Side-chain choices in a minibinder for a bS18 acetyltransferase

The target is [ribosomal protein bS18]-alanine N-acetyltransferase from Clostridia.

Target sequence: MWEVKGLEETDLPRIADLELAIFPDAWSLPALRESLHQKSRTWLGGIWLDSLLIGYVIFYYVLDEGEIARIAVDPAYRRKGAAARLLHAVEDFCEEKGIDRLMLEVRKSNVPAISFYREYGFAEDGIRKNYYKNPVEDAVLMSRKAGR

Starting binder sequence: KTIPFEEGVRRMRAALKEFLAAIAKAESLDEARRLLKEFFRRVMRIGVQYLKAAPGDTPASEPREFASIAAILLDEGERRFKEALARIEAELNN

Modelled complex:
């Protein structure tokens, strides 16, 4: 039923559609393609339910650190554990690559996302003022140890 | 090129300049590693901010060109980091 694996070129049009449906600041298809091609610095993962691609993660890493740039689930499939399964896949990738710390930024007003990350072991490290635009908003910086 | 493109490129080049100055003076392997991680993180963050700020009608070639510039700058940073590691290791062995 559930399948989590790396995205491939042919998956990216569906990801771009999801980006437009979910975010006002959507990643473009060309940007997704360039991120996918940077294999030594990125991992783009997807989650399928019954062969339907319903969520994804954009992950960047250097040495022993990684950053979740995006984690998203099709709104029609929320509250089914897809985001947690994607985070678990990031943890597995980190183990394989020797990455021991996960980091991210989230809009201060995005209480659901902050609650999700806190539930999964992220702690708030600080605030980056006026980090986001349209509208201007502070970012909450969060991190955790990459291992379970 | 869009305003977000030009601003993003400017910020990435500034990040590299600051990194190169700092890495030249690094005295420990841990300091050098910390500096590289901070540099990469800054460039990746700038890239994400560019993608979020670029107008919807931005030509498809522009994000591709932005990513290419970012890759070149990251490669330069990695090259200088490796040089710094070699220097520091040589100094530790003396």
């Amino acid at each position: 039923m559930w399948e989590v694996k790396g995205l491939e070129e042919t998956d990216l049009p569906r990801i771009a559609d999801l980006e437009l449906a979910i975010f006002p600041d959507a990643w473009s298809l060309p940007a997704l393609r360039e991120s996918l091609h940077q294999k030594s610095r990125t991992w783009l993962g997807g989650i399928w339910l019954d062969s339907l691609l319903i969520g994804y993660v954009i992950f960047y890493y250097v040495l022993d650190e990684g950053e979740i740039a995006r984690i998203a689930v099709d709104p029609a499939y929320r509250r089914k554990g897809a985001a947690a399964r994607l985070l678990h896949a990031v943890e597995d990738f980190c183990e394989e690559k020797g990455i021991d710390r996960l980091m991210l930024e989230v809009r201060k007003s995005n209480v659901p996302a902050i609650s999700f990350y806190r539930e999964y072991g992220f702690a708030e490290d600080g605030i980056r003022k006026n980090y986001y635009k349209n509208p201007v908003e502070d970012a909450v910086l969060m991190s955790r140890k990459a291992g379970r | 090129k869009t305003i977000p493109f030009e601003e993003g490129v400017r910020r990435m080049r500034a990040a590299l300049k600051e990194f190169l100055a700092a890495i030249a003076k690094a005295e420990s392997l841990d300091e050098a590693r910390r500096l590289l991680k901070e540099f990469f993180r800054r460039v990746m963050r700038i890239g994400v901010q560019y993608l979020k700020a670029a107008p919807g009608d931005t030509p498809a070639s522009e994000p591709r060109e932005f990513a290419s510039i970012a890759a070149i700058l990251l490669d330069e940073g990695e090259r200088r980091f490796k040089e710094a590691l070699a220097r520091i290791e040589a100094e530790l062995n003396n």

Nothing here is measured; all structures and binding outcomes are computed predictions.

1. Problem: What is the net effect on binding of Ala67→Gly in the starting binder? Solution: Essentially none is predicted, so the start remains the current lead. Ala67, in helix 3, rests against target Glu34, whereas glycine only grazes Glu34 and Gln38. Binder Lys52 meanwhile gains contact with target Trp27. The methyl group appears dispensable.

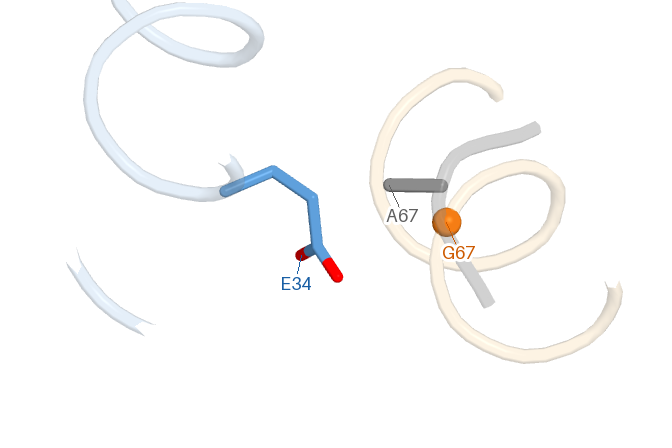
Ala67→Gly, with the old side chain in gray, the new residue in orange and target Glu34 in blue. In every panel, a dashed line is a polar contact in that particular model; only those that persist from model to model count as bonds in the text.

2. Problem: Does Arg64→Asn raise, lower or preserve binding? Solution: It is predicted to preserve it, and the current lead stays. This helix 3 arginine lies against target Glu34; the shorter asparagine merely brushes target Pro30. Binder Lys37 gains a salt bridge to target Glu65, which could offset a small loss.

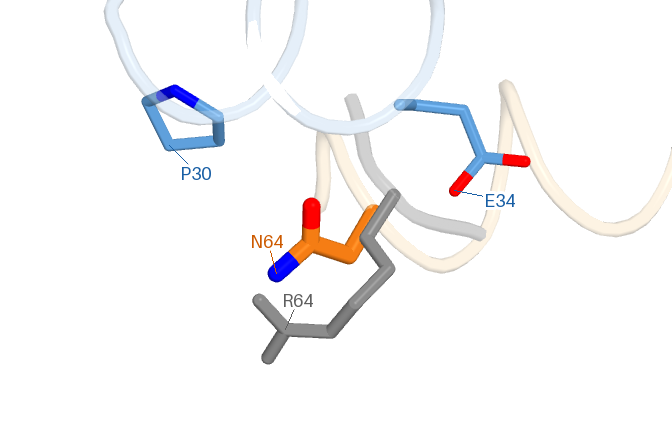
Arg64→Asn, shown with target Pro30 and Glu34.

3. Problem: Assume Gln49→Leu is introduced. Is binding predicted to drop? Solution: No, it is predicted to stay level, and Gln49 is retained. In helix 2, glutamine touches target Tyr131 and hydrogen-bonds to its backbone. Leucine cannot make that bond and keeps only faint contact, suggesting that the interaction contributes little.

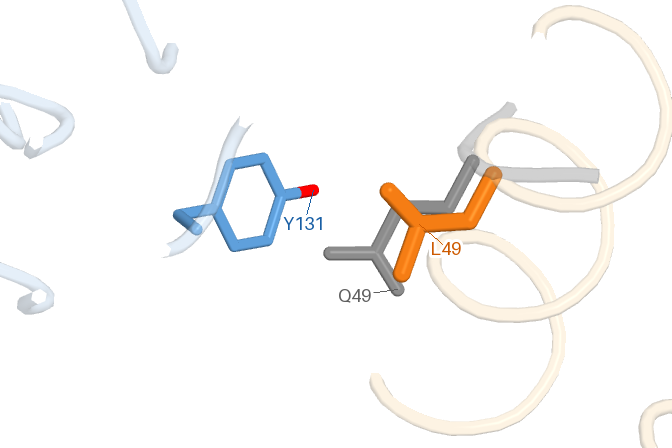
Gln49→Leu, shown with target Tyr131.

4. Problem: How does Leu51→Asn affect recognition of the target? Solution: Predicted recognition improves, and this variant becomes the current lead. Both side chains reach from helix 2 to target Trp27 and Ala31, so the contacts do not explain the gain. A polar amide may suit this spot better than a hydrophobic branch.

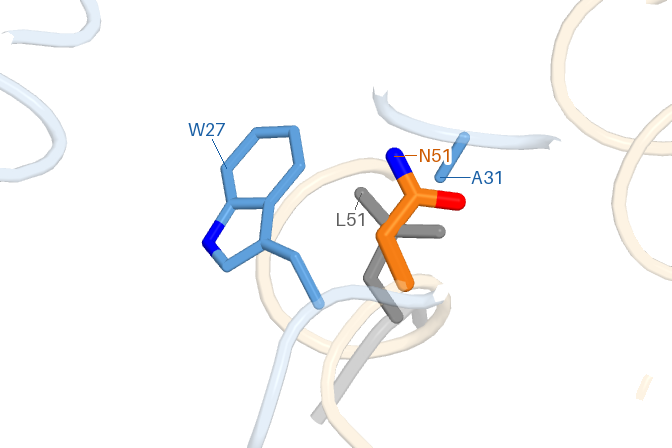
Leu51→Asn, shown with target Trp27 and Ala31.

5. Problem: Suppose Arg41→Phe is introduced into the binder. What happens to binding? Solution: It is expected to improve, and Phe41 joins the current lead. The helix 2 arginine forms a salt bridge with target Glu65 and touches Met103. Phenylalanine gives up the charge pair but lies across target Val62, Glu65, Gly66, Glu67 and Met103. Covering these strands with a flat ring seems worth more than the salt bridge, even among acidic residues.

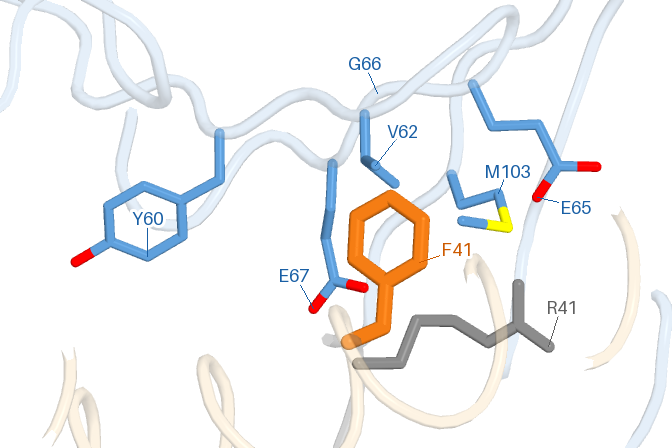
Arg41→Phe, shown with target Tyr60, Val62, Glu65, Gly66, Glu67 and Met103.

6. Problem: Arg64→Gly: keep or toss, binding-wise? Solution: Either, as modelled binding is about the same; the current lead keeps arginine. Glycine loses the contact with target Glu34 and only skims Pro30 and Ala31. Neighbours may compensate: binder Ser68 now hydrogen-bonds to target Glu34, and binder Ala71 meets target Gln38.

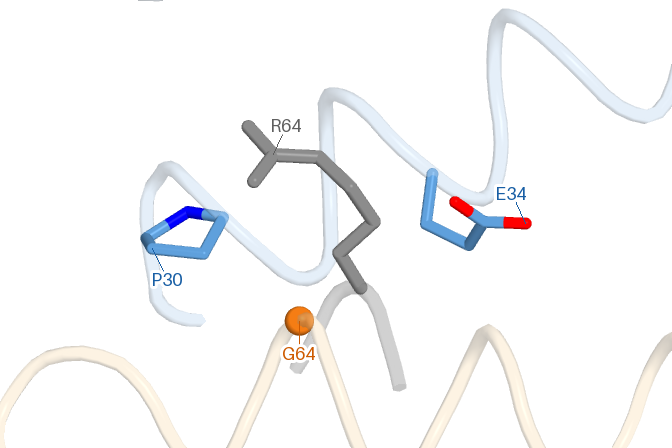
Arg64→Gly, shown with target Pro30 and Glu34.

7. Problem: What is the net effect of giving the current lead Arg64→Tyr? Solution: No net change in binding is predicted, and the substitution is left out. Tyrosine finds no lasting partner in place of target Glu34, while binder Ala71 again reaches target Gln38. Position 64 appears to tolerate very different sizes.

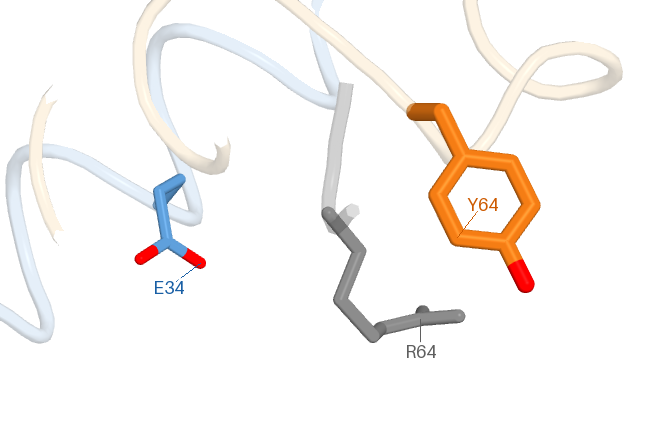
Arg64→Tyr, shown with target Glu34.

8. Problem: Does Lys52→Ala raise, lower or preserve binding? Solution: Computed binding is preserved, and Lys52 stays. This helix 2 lysine contacts target Asp25 and Trp27 but sits near the similarly charged Arg70. Alanine keeps only the Asp25 contact, so relief from repulsion may balance the lost packing.

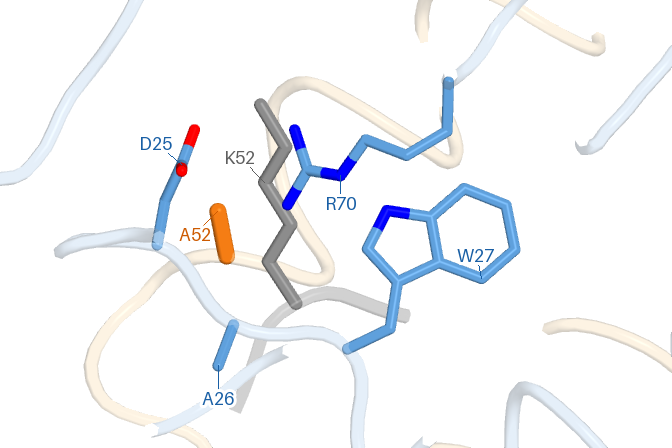
Lys52→Ala, shown with target Asp25, Ala26, Trp27 and Arg70.

9. Problem: Assume Leu36→Ile and Phe41→Arg are introduced together. Is binding predicted to drop? Solution: Yes, the predicted drop is large, and both are discarded. In helix 2, Leu36 nestles against target Val62 and Leu63, while isoleucine, branched nearer the backbone, hardly reaches Leu63. Binder Arg41 regains its salt bridge to target Glu65 but lacks the ring's broad coverage, and binder Phe40 loses contact with target Arg41 and Tyr61. Trial 5 suggests that removing Phe41 contributes; isoleucine's share is not isolated.

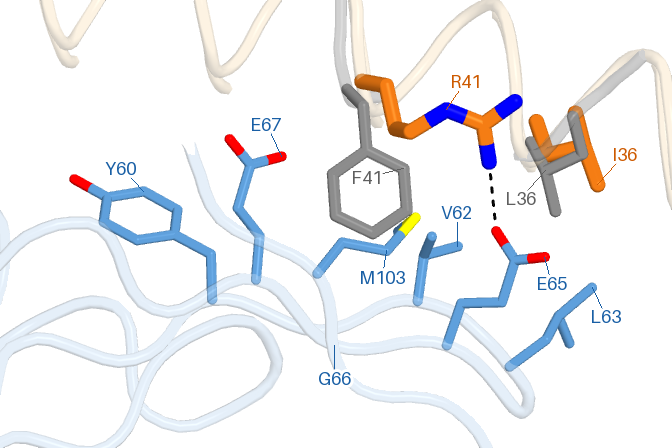
Leu36→Ile and Phe41→Arg, shown with target Tyr60, Val62, Leu63, Glu65, Gly66, Glu67 and Met103.

10. Problem: How does Pro63→Lys affect recognition of the target? Solution: Predicted recognition suffers, so proline stays. In helix 3, Pro63 sits against target Pro30, whereas lysine makes no stable contact. The likely cost is trading a compact nonpolar contact for a flexible, charged chain.

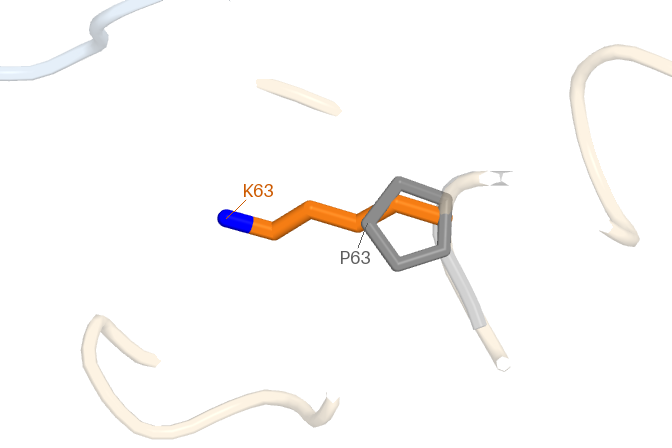
Pro63→Lys, with the old binder overlaid on the new pose and no target residue near enough to draw.

11. Problem: Suppose Arg64→Lys and Leu74→Tyr are introduced. What happens to binding? Solution: Little change is expected, and neither is carried forward. Lys64 exchanges contact with target Glu34 for a light touch on Pro30. Further along helix 3, Tyr74 leans on target Arg41 just as leucine does, and binder Met44 gains contact with target Glu67. The substitutions may each be neutral, or may cancel.

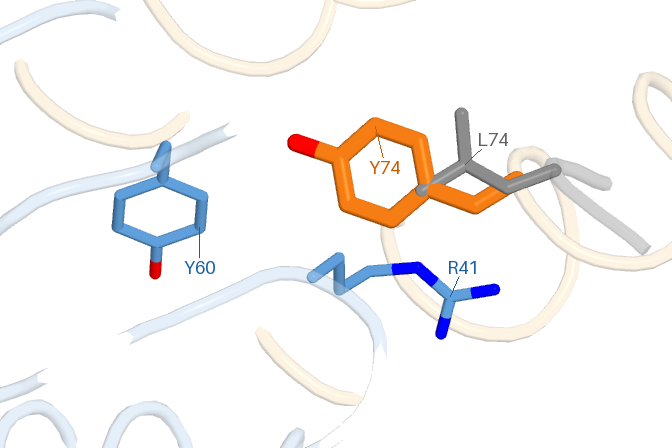
Leu74→Tyr, shown with target Arg41 and Tyr60.

12. Problem: Lys1→Met with Leu36→Tyr: keep or toss? Solution: Keep; predicted binding improves, and both enter the current lead. In the binder's terminal loop, Lys1 has no regular partner, while methionine grazes target Lys133 and Asn134. Tyr36 retains leucine's partners, target Val62 and Leu63. Its larger ring may cover this hydrophobic patch better, but neither substitution can be credited alone.

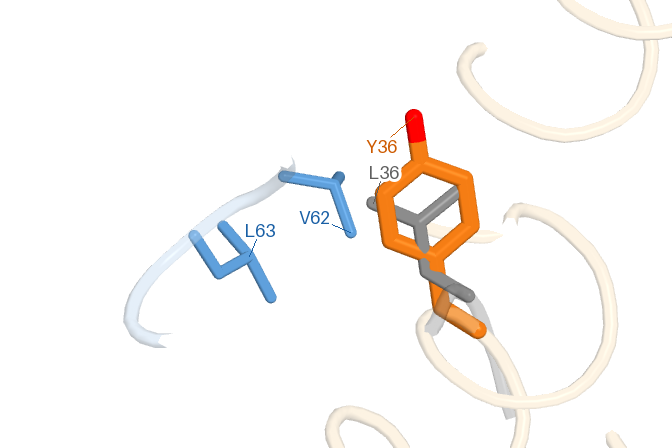
Leu36→Tyr, shown with target Val62 and Leu63.

13. Problem: What is the net effect of giving the current lead Pro63→Val? Solution: A net gain in binding is predicted, and Val63 is carried forward. Valine keeps proline's contact with target Pro30 and adds Ala31. Together with the lysine result, this suggests that the start of this target helix prefers a compact hydrophobic partner.

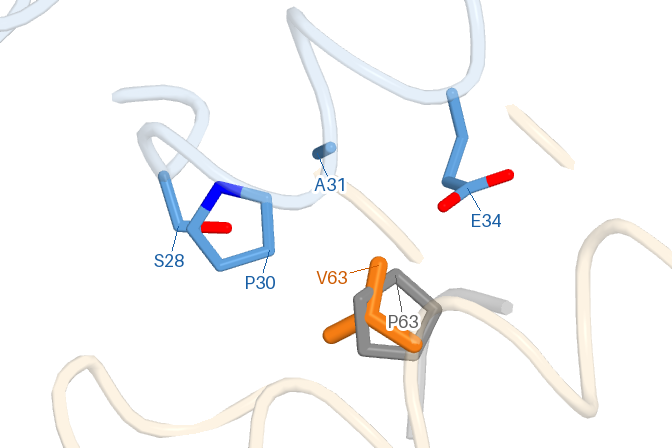
Pro63→Val, shown with target Ser28, Pro30, Ala31 and Glu34.

14. Problem: Do Met44→Ser and Ala71→Glu together raise, lower or preserve binding? Solution: They are predicted to preserve it, and neither is adopted. In helix 2, serine maintains methionine's contact with target Tyr60. In helix 3, Ala71 skims target Gln38 and Arg41, and glutamate skims only Arg41. Binder Glu78 gains a salt bridge to that arginine while binder Phe41 loses contact with target Tyr60, possibly an even exchange.

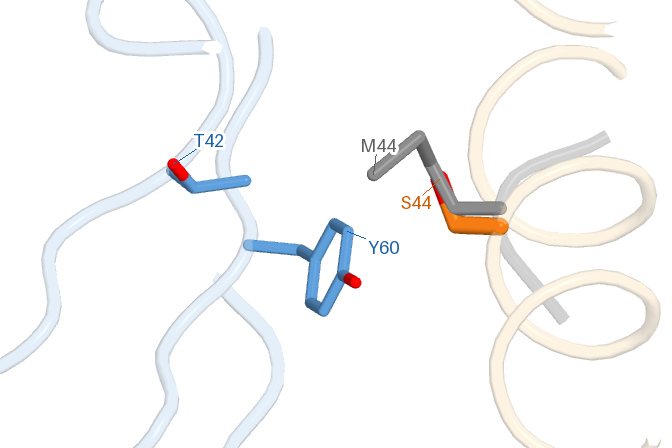
Met44→Ser, shown with target Thr42 and Tyr60.

15. Problem: Assume Lys52→Asp is introduced. Is binding predicted to drop? Solution: No, it is predicted to hold level, and lysine stays. Aspartate turns repulsion from target Arg70 into a salt bridge and hydrogen-bonds to target Trp27, while binder Phe41 picks up target Tyr61. However, the retained contact with target Asp25 now pairs like charges. Either charge at position 52 meets both attraction and repulsion, which may explain why lysine, aspartate and uncharged alanine fare alike.

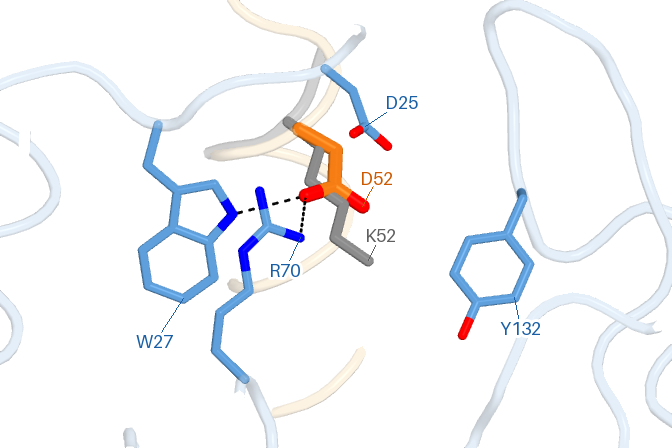
Lys52→Asp, shown with target Asp25, Trp27, Arg70 and Tyr132.

The best design overall comes from trial 13 and carries Lys1→Met, Leu36→Tyr, Arg41→Phe, Leu51→Asn and Pro63→Val. It ranks far above the start, and its interface is predicted with confidence.

Final sequence: MTIPFEEGVRRMRAALKEFLAAIAKAESLDEARRLYKEFFFRVMRIGVQYNKAAPGDTPASEVREFASIAAILLDEGERRFKEALARIEAELNN

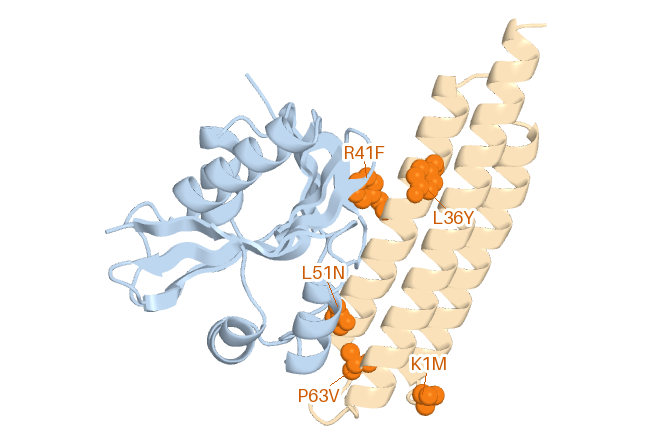
The final complex, with the target in pale blue, the binder in pale orange and side chains that differ from the start as orange spheres.

The predictions favor an aromatic face on binder helix 2, with Tyr36, Phe40 and Phe41 covering the target from Tyr60 to Glu67. Phe41 has the clearest support; Tyr36 is tested only alongside Met1, and Phe40 is never varied. They also favor polar Asn51 over leucine beside target Trp27 and Ala31, and compact, hydrophobic Val63 against target Pro30 and Ala31. Salt bridges from binder Lys37, Arg45 and Asp75 accompany this packing, though their value is untested.

Binder positions 49, 52, 64 and 67 tolerate the substitutions tried, and an added salt bridge does not guarantee better predicted binding. The choices to avoid are lysine at binder position 63 and arginine at 41, especially together with isoleucine at 36.